# Editing a minibinder against a clostridial plasmid stabilization protein

The target was a plasmid stabilization system protein from Clostridia, or possibly one domain of it.

Target sequence: MQYRLRVTREASEDVTGLAGYIARKFANIDAALNFLDKYDKEVQRLTNFPFGYRGVSFEYRGYEIRIKSFGTYNVFFTVDIAEKQVFVLRVLKDRQDWKTILGSQDEYHFE

Starting binder, 65 residues: HEEEDEEEKLDLKALKKLVKQLQKRLKERSKKGGGSEDSVSYKILLSLAEELFEEESEFREEAKQ

This is the structural model for those sequences.
């Protein structure tokens, strides 16, 4: 069963910022491309088994926010069973204070 | 990170290099087949390229002033 992937503006901005940071820090676009390729594969895997990942103590519009880790990054997402959609809300580094970020944000924007 | 306010536009030479590298890689991905062009990461790469190109263009406009 394949879920449709939806990515928020916030998540897209997160990933763009992370890729830009990596490219600038290492003066190396290939490092940023490797990150983006891995990110893309990880979020595509979410569409196959979105419920295989644990929830965190936050919700978005009544849906449990779940976490998928890859490398030092975390993808935060929710699942809408009725519409068969996965919503990627944020993509953050594992050392970012994602608990404060998720706890203080309750609106997300879709393109 | 500690220099995010300064890091945005600190080094035009490095920025030009990154833009050139990114444009090359985007062209390569476009030629290799459409799969990458429709992926989430490809759209993000386009956004990053636009951001970096805008920064480079701002430097060029400032130099004209």
């Amino acid at each position: 069963m394949q879920y449709r992937l939806r990515v928020t503006r916030e998540a897209s901005e997160d990933v763009t910022g992370l890729a830009g940071y990596i490219a600038r820090k290492f003066a190396n676009i290939d490092a940023a491309l490797n990150f983006l390729d891995k990110y893309d594969k990880e979020v595509q895997r979410l569409t196959n088994f979105p419920f295989g990942y644990r929830g965190v103590s936050f919700e978005y519009r009544g849906y449990e926010i779940r976490i998928k880790s890859f490398g030092t990054y975390n993808v935060f997402f929710t699942v809408d069973i009725a519409e068969k959609q996965v919503f990627v809300l944020r993509v953050l580094k594992d050392r970012q204070d994602w608990k404060t970020i998720l706890g203080s944000q309750d609106e997300y924007h879709f393109e | 990170h500690e220099e995010e306010d300064e890091e945005e536009k600190l080094d035009l030479k490095a920025l030009k290099k990154l833009v050139k590298q990114l444009q090359k890689r985007l062209k390569e991905r476009s030629k290799k087949g459409g799969g990458s062009e429709d992926s989430v990461s490809y759209k993000i790469l386009l956004s990053l390229a636009e951001e970096l190109f805008e920064e480079e263009s701002e430097f060029r406009e400032e130099a004209k002033q």

The site spanned two helical stretches of the target and the loop between them. It offered nonpolar surface at Ala19, Ala23, Ala27, Ile29, Leu33, Leu36 and Tyr39, along with polar Thr16, basic Arg24, and acidic Asp30, Asp37 and Asp40.

All structures and binding outcomes here were computed, and none was measured experimentally. Each candidate was made from the incumbent, the best design up to that point, and compared with it. Below, residues belong to the binder unless labelled as the target's.

## 1. Candidate V40R/S41M

V40R/S41M was predicted to improve binding relative to the starting design. That design had no reliable placement on the target, whereas the candidate docked through its second helix. Arg40 formed a salt bridge with target Asp40, and Met41 lay against target Leu36 and Asp40. A complementary charge beside a flexible nonpolar side chain plausibly anchored the helix, although neither edit was tested alone. Both were carried forward.

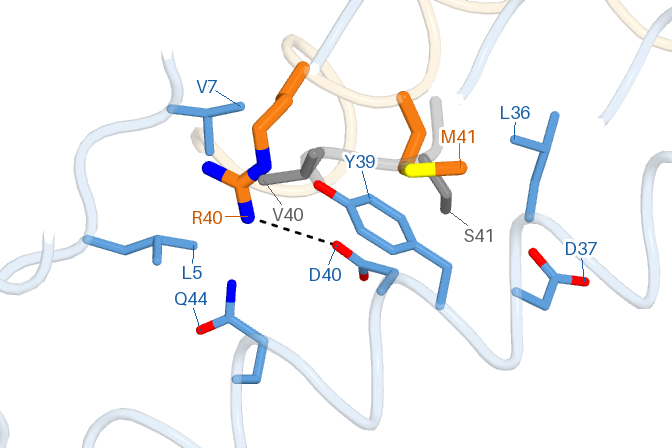
V40R/S41M near target Leu36, Asp37, Tyr39 and Asp40, with old side chains in gray, new ones in orange and target residues in blue. Dashes in these pictures mark polar contacts in a single prediction; a bond that most other predictions lack is treated as absent in the text.

## 2. Candidate H1S/E8L/L10A/I44M

Bearing H1S/E8L/L10A/I44M, the binder was predicted to bind less strongly. It could no longer be placed with confidence. In the incumbent, Leu10 had rested on target Arg24, Glu8 had grazed it, and Ile44 had covered target Val15 and Leu36, while His1 had no lasting contact. Shortening Leu10 or reshaping Ile44 may have unsettled this interface. The incumbent stayed.

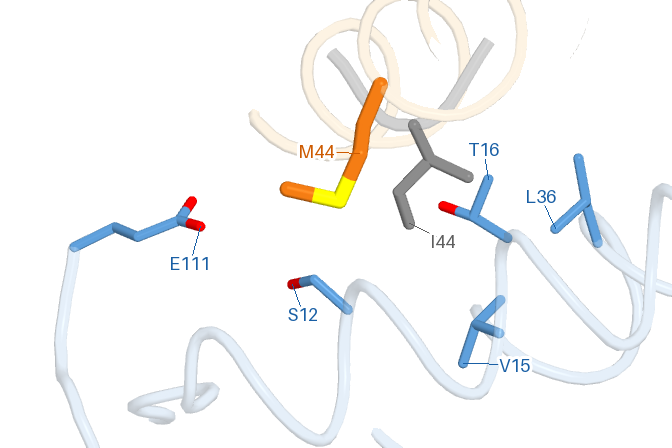
I44M near target Val15, Thr16 and Leu36, with the candidate laid onto the earlier pose.

## 3. Candidate S47N/F59T

With S47N/F59T, binding was expected to stay about level with the incumbent. Asn47 only brushed target Thr16, as serine had, and position 59 made no persistent contact in either form. The nearly unchanged contacts fitted the outcome, and neither edit was adopted here.

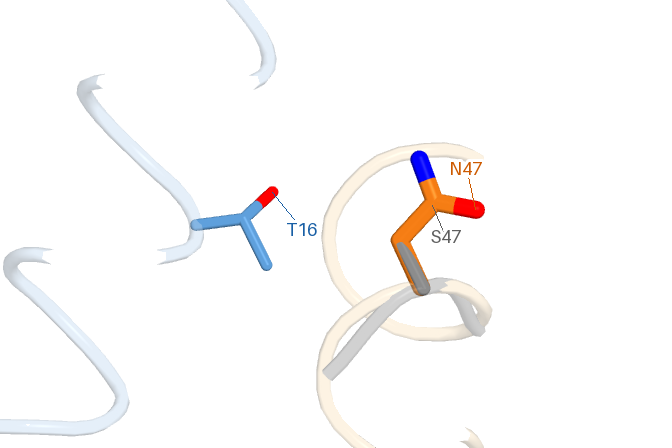
S47N beside target Thr16.

## 4. Candidate A14M/E55N/S57K

After A14M/E55N/S57K, the binder showed a large loss in predicted affinity. Its placement became uncertain. Ala14 and Ser57 had not engaged the target, but Glu55 had formed a salt bridge with target Arg24. Asparagine is shorter and uncharged, so losing that bridge was the likeliest cause, though it was not isolated. The edits were dropped.

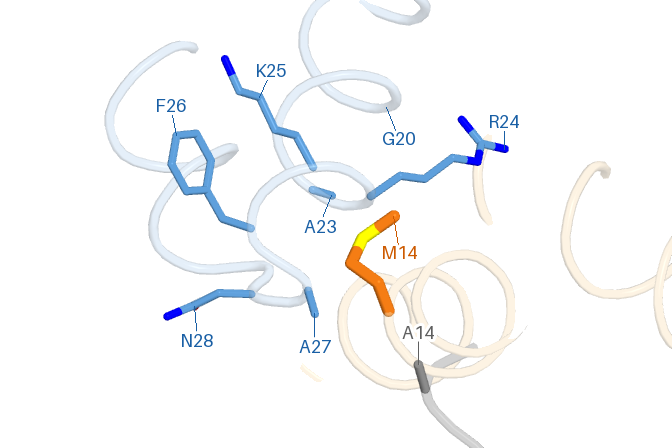
A14M near target Ala23, Arg24 and Ala27, with the candidate laid onto the earlier pose.

## 5. Candidate A14M/V19I/I44L/E51L

The computed effect of A14M/V19I/I44L/E51L on binding was an improvement. Met14, in the first helix, reached target Arg24 and Ala27, which alanine had not. Leu51 lay against target Arg24, whereas Glu51 had only grazed target Thr16. Position 44 moved from target Val15 and Leu36 to target Ala19, and position 19 stayed out of contact.

The pose shifted, also bringing Leu18 onto target Arg24, Leu22 onto target Leu33, and Arg40 onto target Tyr39. Broader nonpolar packing probably helped, since even arginine offers a hydrocarbon stem to pack against. All four edits were kept, including A14M, which had fared poorly in different company.

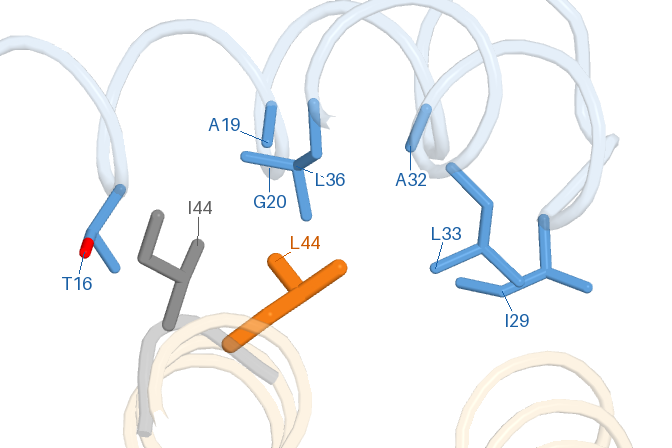
I44L near target Ala19, Leu33 and Leu36, with the old binder laid onto the new pose.

## 6. Candidate L10N/L18Q/R25S/R29K

L10N/L18Q/R25S/R29K sharply lowered predicted affinity, and the binder took a different pose. Leu18 had nestled among target Ala23, Arg24, Ala27, Asn28 and Ile29. Gln18 retained only target Ile29, adding a hydrogen bond to its backbone. Asn10 lost target Arg24, Ser25 gave up target Leu33 and a salt bridge to target Asp30, and Lys29 lost a bridge to target Asp37. The hydrogen bond apparently could not repay the lost packing and charge pairing. The incumbent stayed.

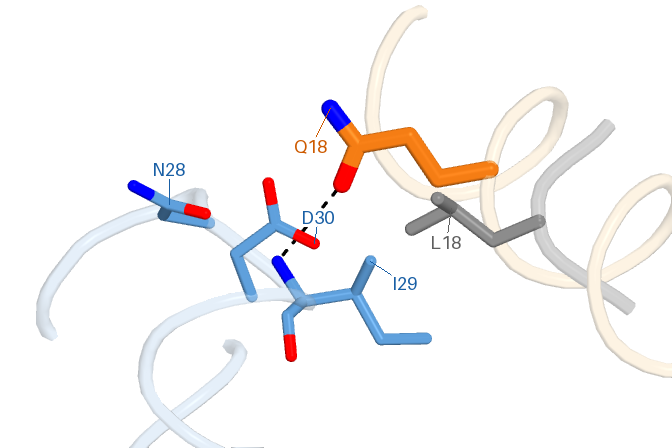
L18Q near target Asn28, Ile29 and Asp30, with the old binder laid onto the new pose.

## 7. Candidate D38K/S47N

D38K/S47N improved modelled binding relative to the incumbent. Asn47 now settled against target Thr16, which serine had only skimmed. Position 38, in the binder's loop, made no lasting contact before or after, though a positive charge might suit the target's aspartates at a distance. S47N had been part of a neutral pair in candidate 3, so the gain could have reflected Lys38, the altered pose, or both. The two edits were kept.

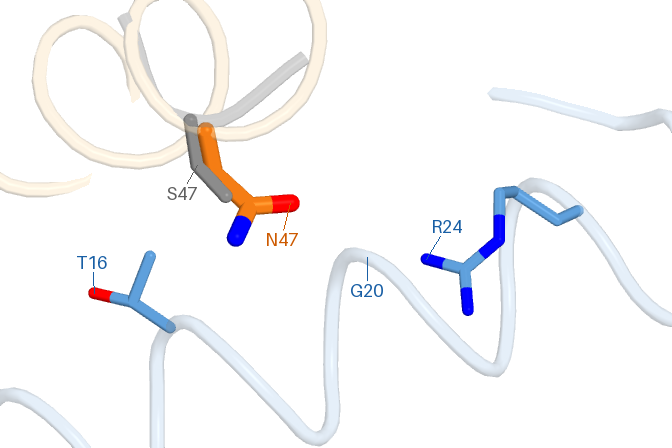
S47N near target Thr16, Gly20 and Arg24.

## 8. Candidate E3T/Q21M/R25G/R29K

Carrying E3T/Q21M/R25G/R29K, the binder was predicted to bind far less strongly. No dependable pose emerged. Arg25 had paired with target Asp30 and lain across target Leu33, and Gln21 had rested on target Ile29. Arg29 had only grazed target Leu33 and Asp37, and Glu3 had no stable contact. R25G was the leading suspect, because glycine both removes the side chain and destabilizes helices. Nothing was carried forward.

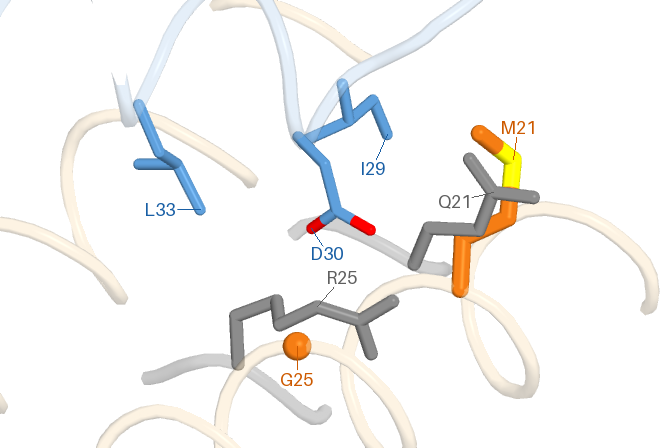
Q21M/R25G near target Ile29, Asp30 and Leu33.

## 9. Candidate G35I/L45M/S57K

With G35I/L45M/S57K, binding was expected to increase over the incumbent. Met45 reached target Leu33, where leucine had made no consistent contact, perhaps because methionine's unbranched chain extends farther. Positions 35 and 57 remained off the interface.

The pose shifted. Met41 gained target Leu36 and Asp37, Arg40 traded target Leu36 for target Gln44, and Leu44 left target Ala19. Binder Glu37 also ceased to sit near target Asp37, possibly easing repulsion. All three edits were kept, with their separate contributions unresolved.

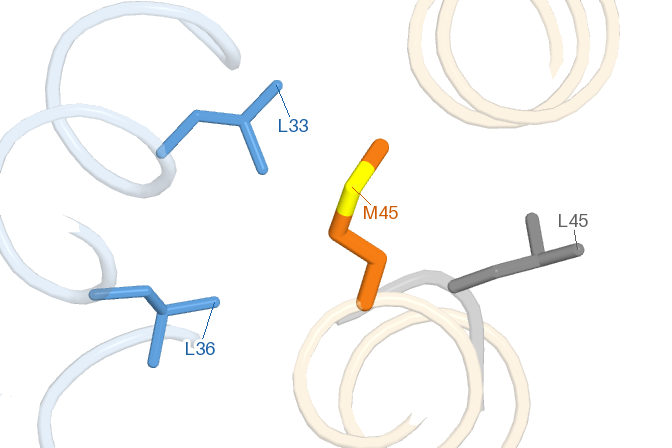
L45M near target Leu33 and Leu36, with the old binder laid onto the new pose.

## 10. Candidate Q21E/M41L/N47V/L51Q

After Q21E/M41L/N47V/L51Q, predicted affinity fell steeply. Met41 had spanned target Leu33, Leu36 and Asp37, but Leu41 reached only the first. Glu21 loosened the contact with target Ile29, Val47 kept target Thr16, and Gln51 exchanged packing on that threonine for a hydrogen bond to target Arg24.

In the shifted pose, Arg40 gained target Leu36 and a salt bridge to target Asp37, and Arg25 gained target Ile29. However, Leu22 and Arg25 lost target Leu33, and Leu18 lost target Asn28. Lost packing seemingly outweighed the new polar contacts, and the edits were dropped.

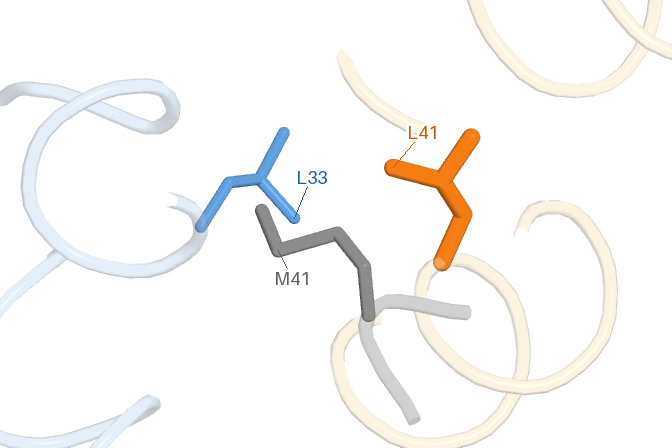
M41L beside target Leu33, with the old binder laid onto the new pose.

## 11. Candidate L10A/Q21V/L22N/E37K

The predicted effect of L10A/Q21V/L22N/E37K was a large reduction in binding. Leu22 had covered target Ile29 and Leu33, whereas Asn22 merely brushed the latter. Ala10 lost target Arg24, Val21 maintained contact with target Ile29, and position 37 stayed unengaged. Elsewhere, Met41 lost target Leu33 while Leu48 gained target Leu36. A polar amide probably suited this nonpolar patch poorly, though L10A may have contributed. The incumbent stayed.

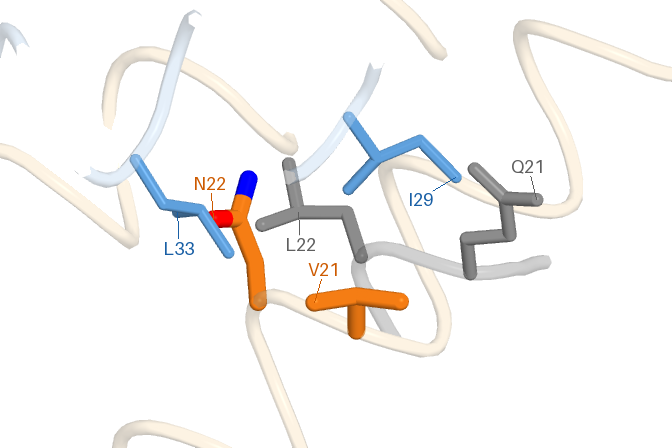
Q21V/L22N near target Ile29 and Leu33.

## 12. Candidate R25Y/M45I/L48I

R25Y/M45I/L48I greatly lowered computed affinity and left the docking uncertain. Tyrosine could not reproduce the salt bridge from Arg25 to target Asp30. Met45 had contacted target Leu33, and Leu48 had sat on target Ala19. Isoleucine, which branches close to the backbone, may have fitted those places poorly despite being nonpolar. The causes could not be separated, and the edits were discarded.

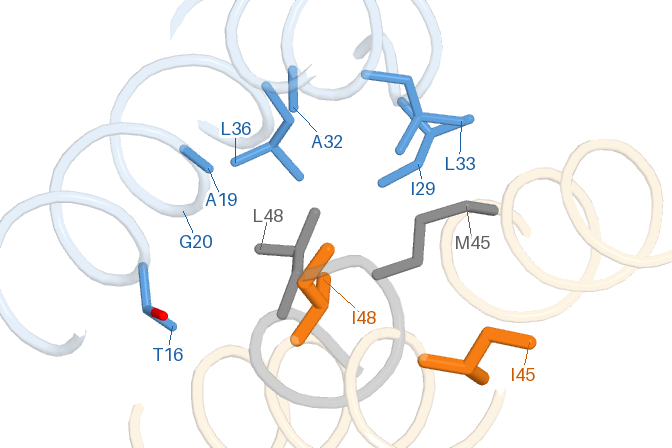
M45I/L48I near target Ala19, Leu33 and Leu36, with the candidate laid onto the earlier pose.

## 13. Candidate L10A/Q21V/L44A/F59T

L10A/Q21V/L44A/F59T was predicted to reduce binding severely. The binder had no reliable placement. Leu44 had lain against target Leu36 and Tyr39, Leu10 against target Arg24, and Gln21 against target Ile29, while Phe59 had been off the interface. Alanine at 44 plausibly left a gap, but L10A and Q21V also appeared in candidate 11, so the blame remained uncertain. The incumbent stayed.

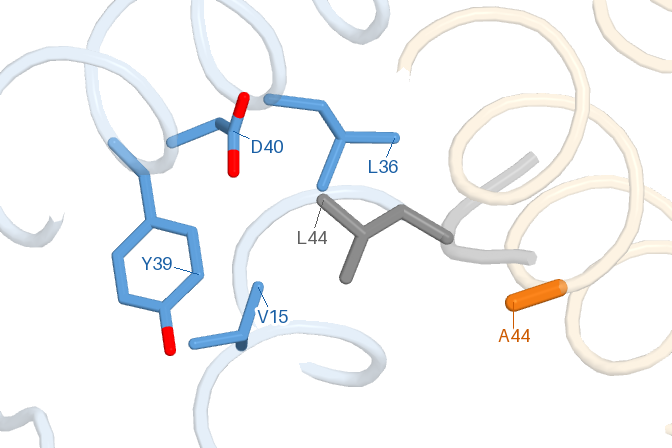
L44A near target Val15, Leu36 and Tyr39, with the candidate laid onto the earlier pose.

## 14. Candidate E8D/L18W/L48M

Bearing E8D/L18W/L48M, the binder was expected to bind much more weakly. Its pose could not be established. Glu8 had made no lasting contact, which pointed toward the leucine replacements. Tryptophan may have been too bulky for the niche Leu18 filled around the target's loop, and methionine may have fitted target Ala19 less well than Leu48 did. None of the edits was kept.

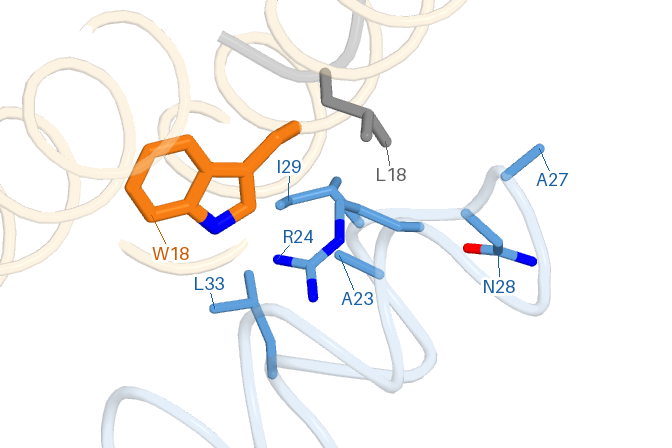
L18W near target Ala23, Arg24, Ala27, Asn28 and Ile29, with the candidate laid onto the earlier pose.

## 15. Candidate R25L/R40E

With R25L/R40E, binding was expected to decrease greatly. Both arginines' salt bridges disappeared. Leu25 only skimmed target Ile29, Asp30 and Leu33. Glu40 lost target Gln44 and scarcely met target Asp40, whose charge it now shared. This was the clearest suggestion that the target's aspartates favored long, positive partners, although the two positions were not tested separately. The arginines were retained.

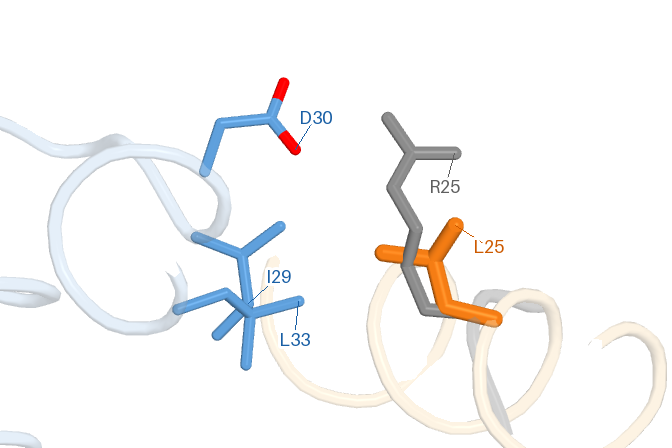
R25L near target Ile29, Asp30 and Leu33.

## 16. Candidate L18F/L44M/N47Q/L51M

After L18F/L44M/N47Q/L51M, the binder showed a loss in predicted affinity. Phe18 kept most of leucine's neighbors but lost target Arg24, as did Met14. Gln47 only grazed target Ser12 and Thr16, where asparagine had sat against the threonine. Met44 kept target Leu36 and Tyr39 and added target Asp40, while Met51 stayed on target Thr16. Looser packing at positions 14, 18 and 47 may have explained the decline. The incumbent stayed.

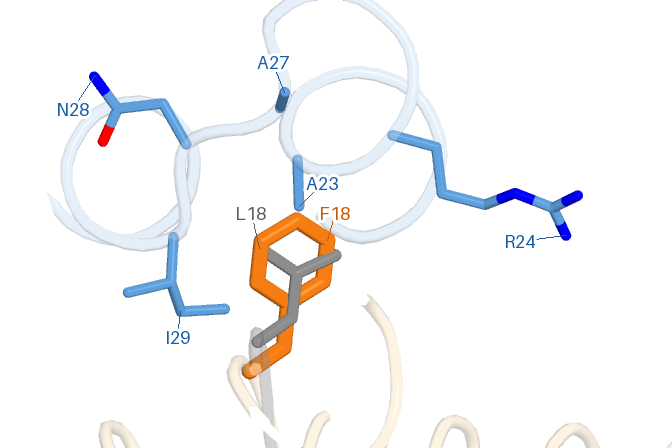
L18F near target Ala23, Arg24, Ala27, Asn28 and Ile29.

## 17. Candidate E6R/E54K/F59T/A63L

The modelled effect of E6R/E54K/F59T/A63L on binding was an improvement. None of these positions touched the target steadily before or after, so contacts did not explain the gain. A change in overall charge or helix stability was possible but untested. All four edits were kept.

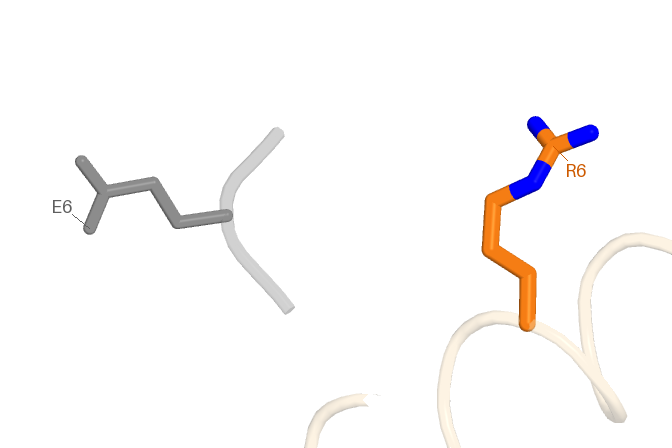
E6R with the old binder laid onto the new pose and no target residue close enough to draw.

## The resulting design

Candidate 17 was the best overall, combining the edits of candidates 1, 5, 7, 9 and 17. Its predicted binding was far better than the starting design's, and its interface was modelled with confidence.

Final sequence: HEEEDREEKLDLKMLKKLIKQLQKRLKERSKKGGISEKSRMYKLMLNLAELLFKEEKETREELKQ

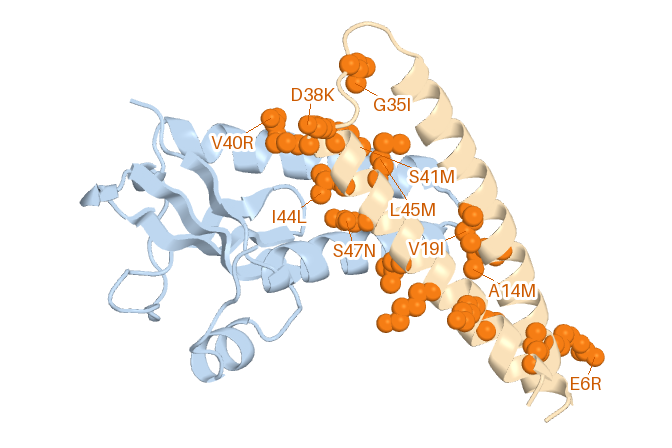
The whole final complex, with the target in pale blue, the binder in pale orange and side chains that differ from the start as orange spheres.

## What the predictions favored

The predictions favored two helices with a nonpolar face bordered by salt bridges. Since edits always came in groups, the preferences at single positions were inferences.

On the first helix, Leu18 filled the niche at the target's loop, with Met14 and Leu15 against target Arg24. Leu22 covered target Ile29 and Leu33, and Gln21 also rested on that isoleucine. On the second helix, flexible Met41 and Met45 reached target Leu33, Leu44 covered target Leu36 and Tyr39, and Leu48 met target Ala19. Asn47 and Leu51 lay against target Thr16. The favored charges were Arg25 opposite target Asp30, Arg40 opposite target Asp40, and Glu55 opposite target Arg24.

The predictions argued against removing those charges, placing polar side chains at 18 or 22, putting aromatic rings at 18, shrinking 44 to alanine, or replacing the methionines at 41 and 45 with branched residues. They favored preserving close nonpolar packing over trading it for new hydrogen bonds.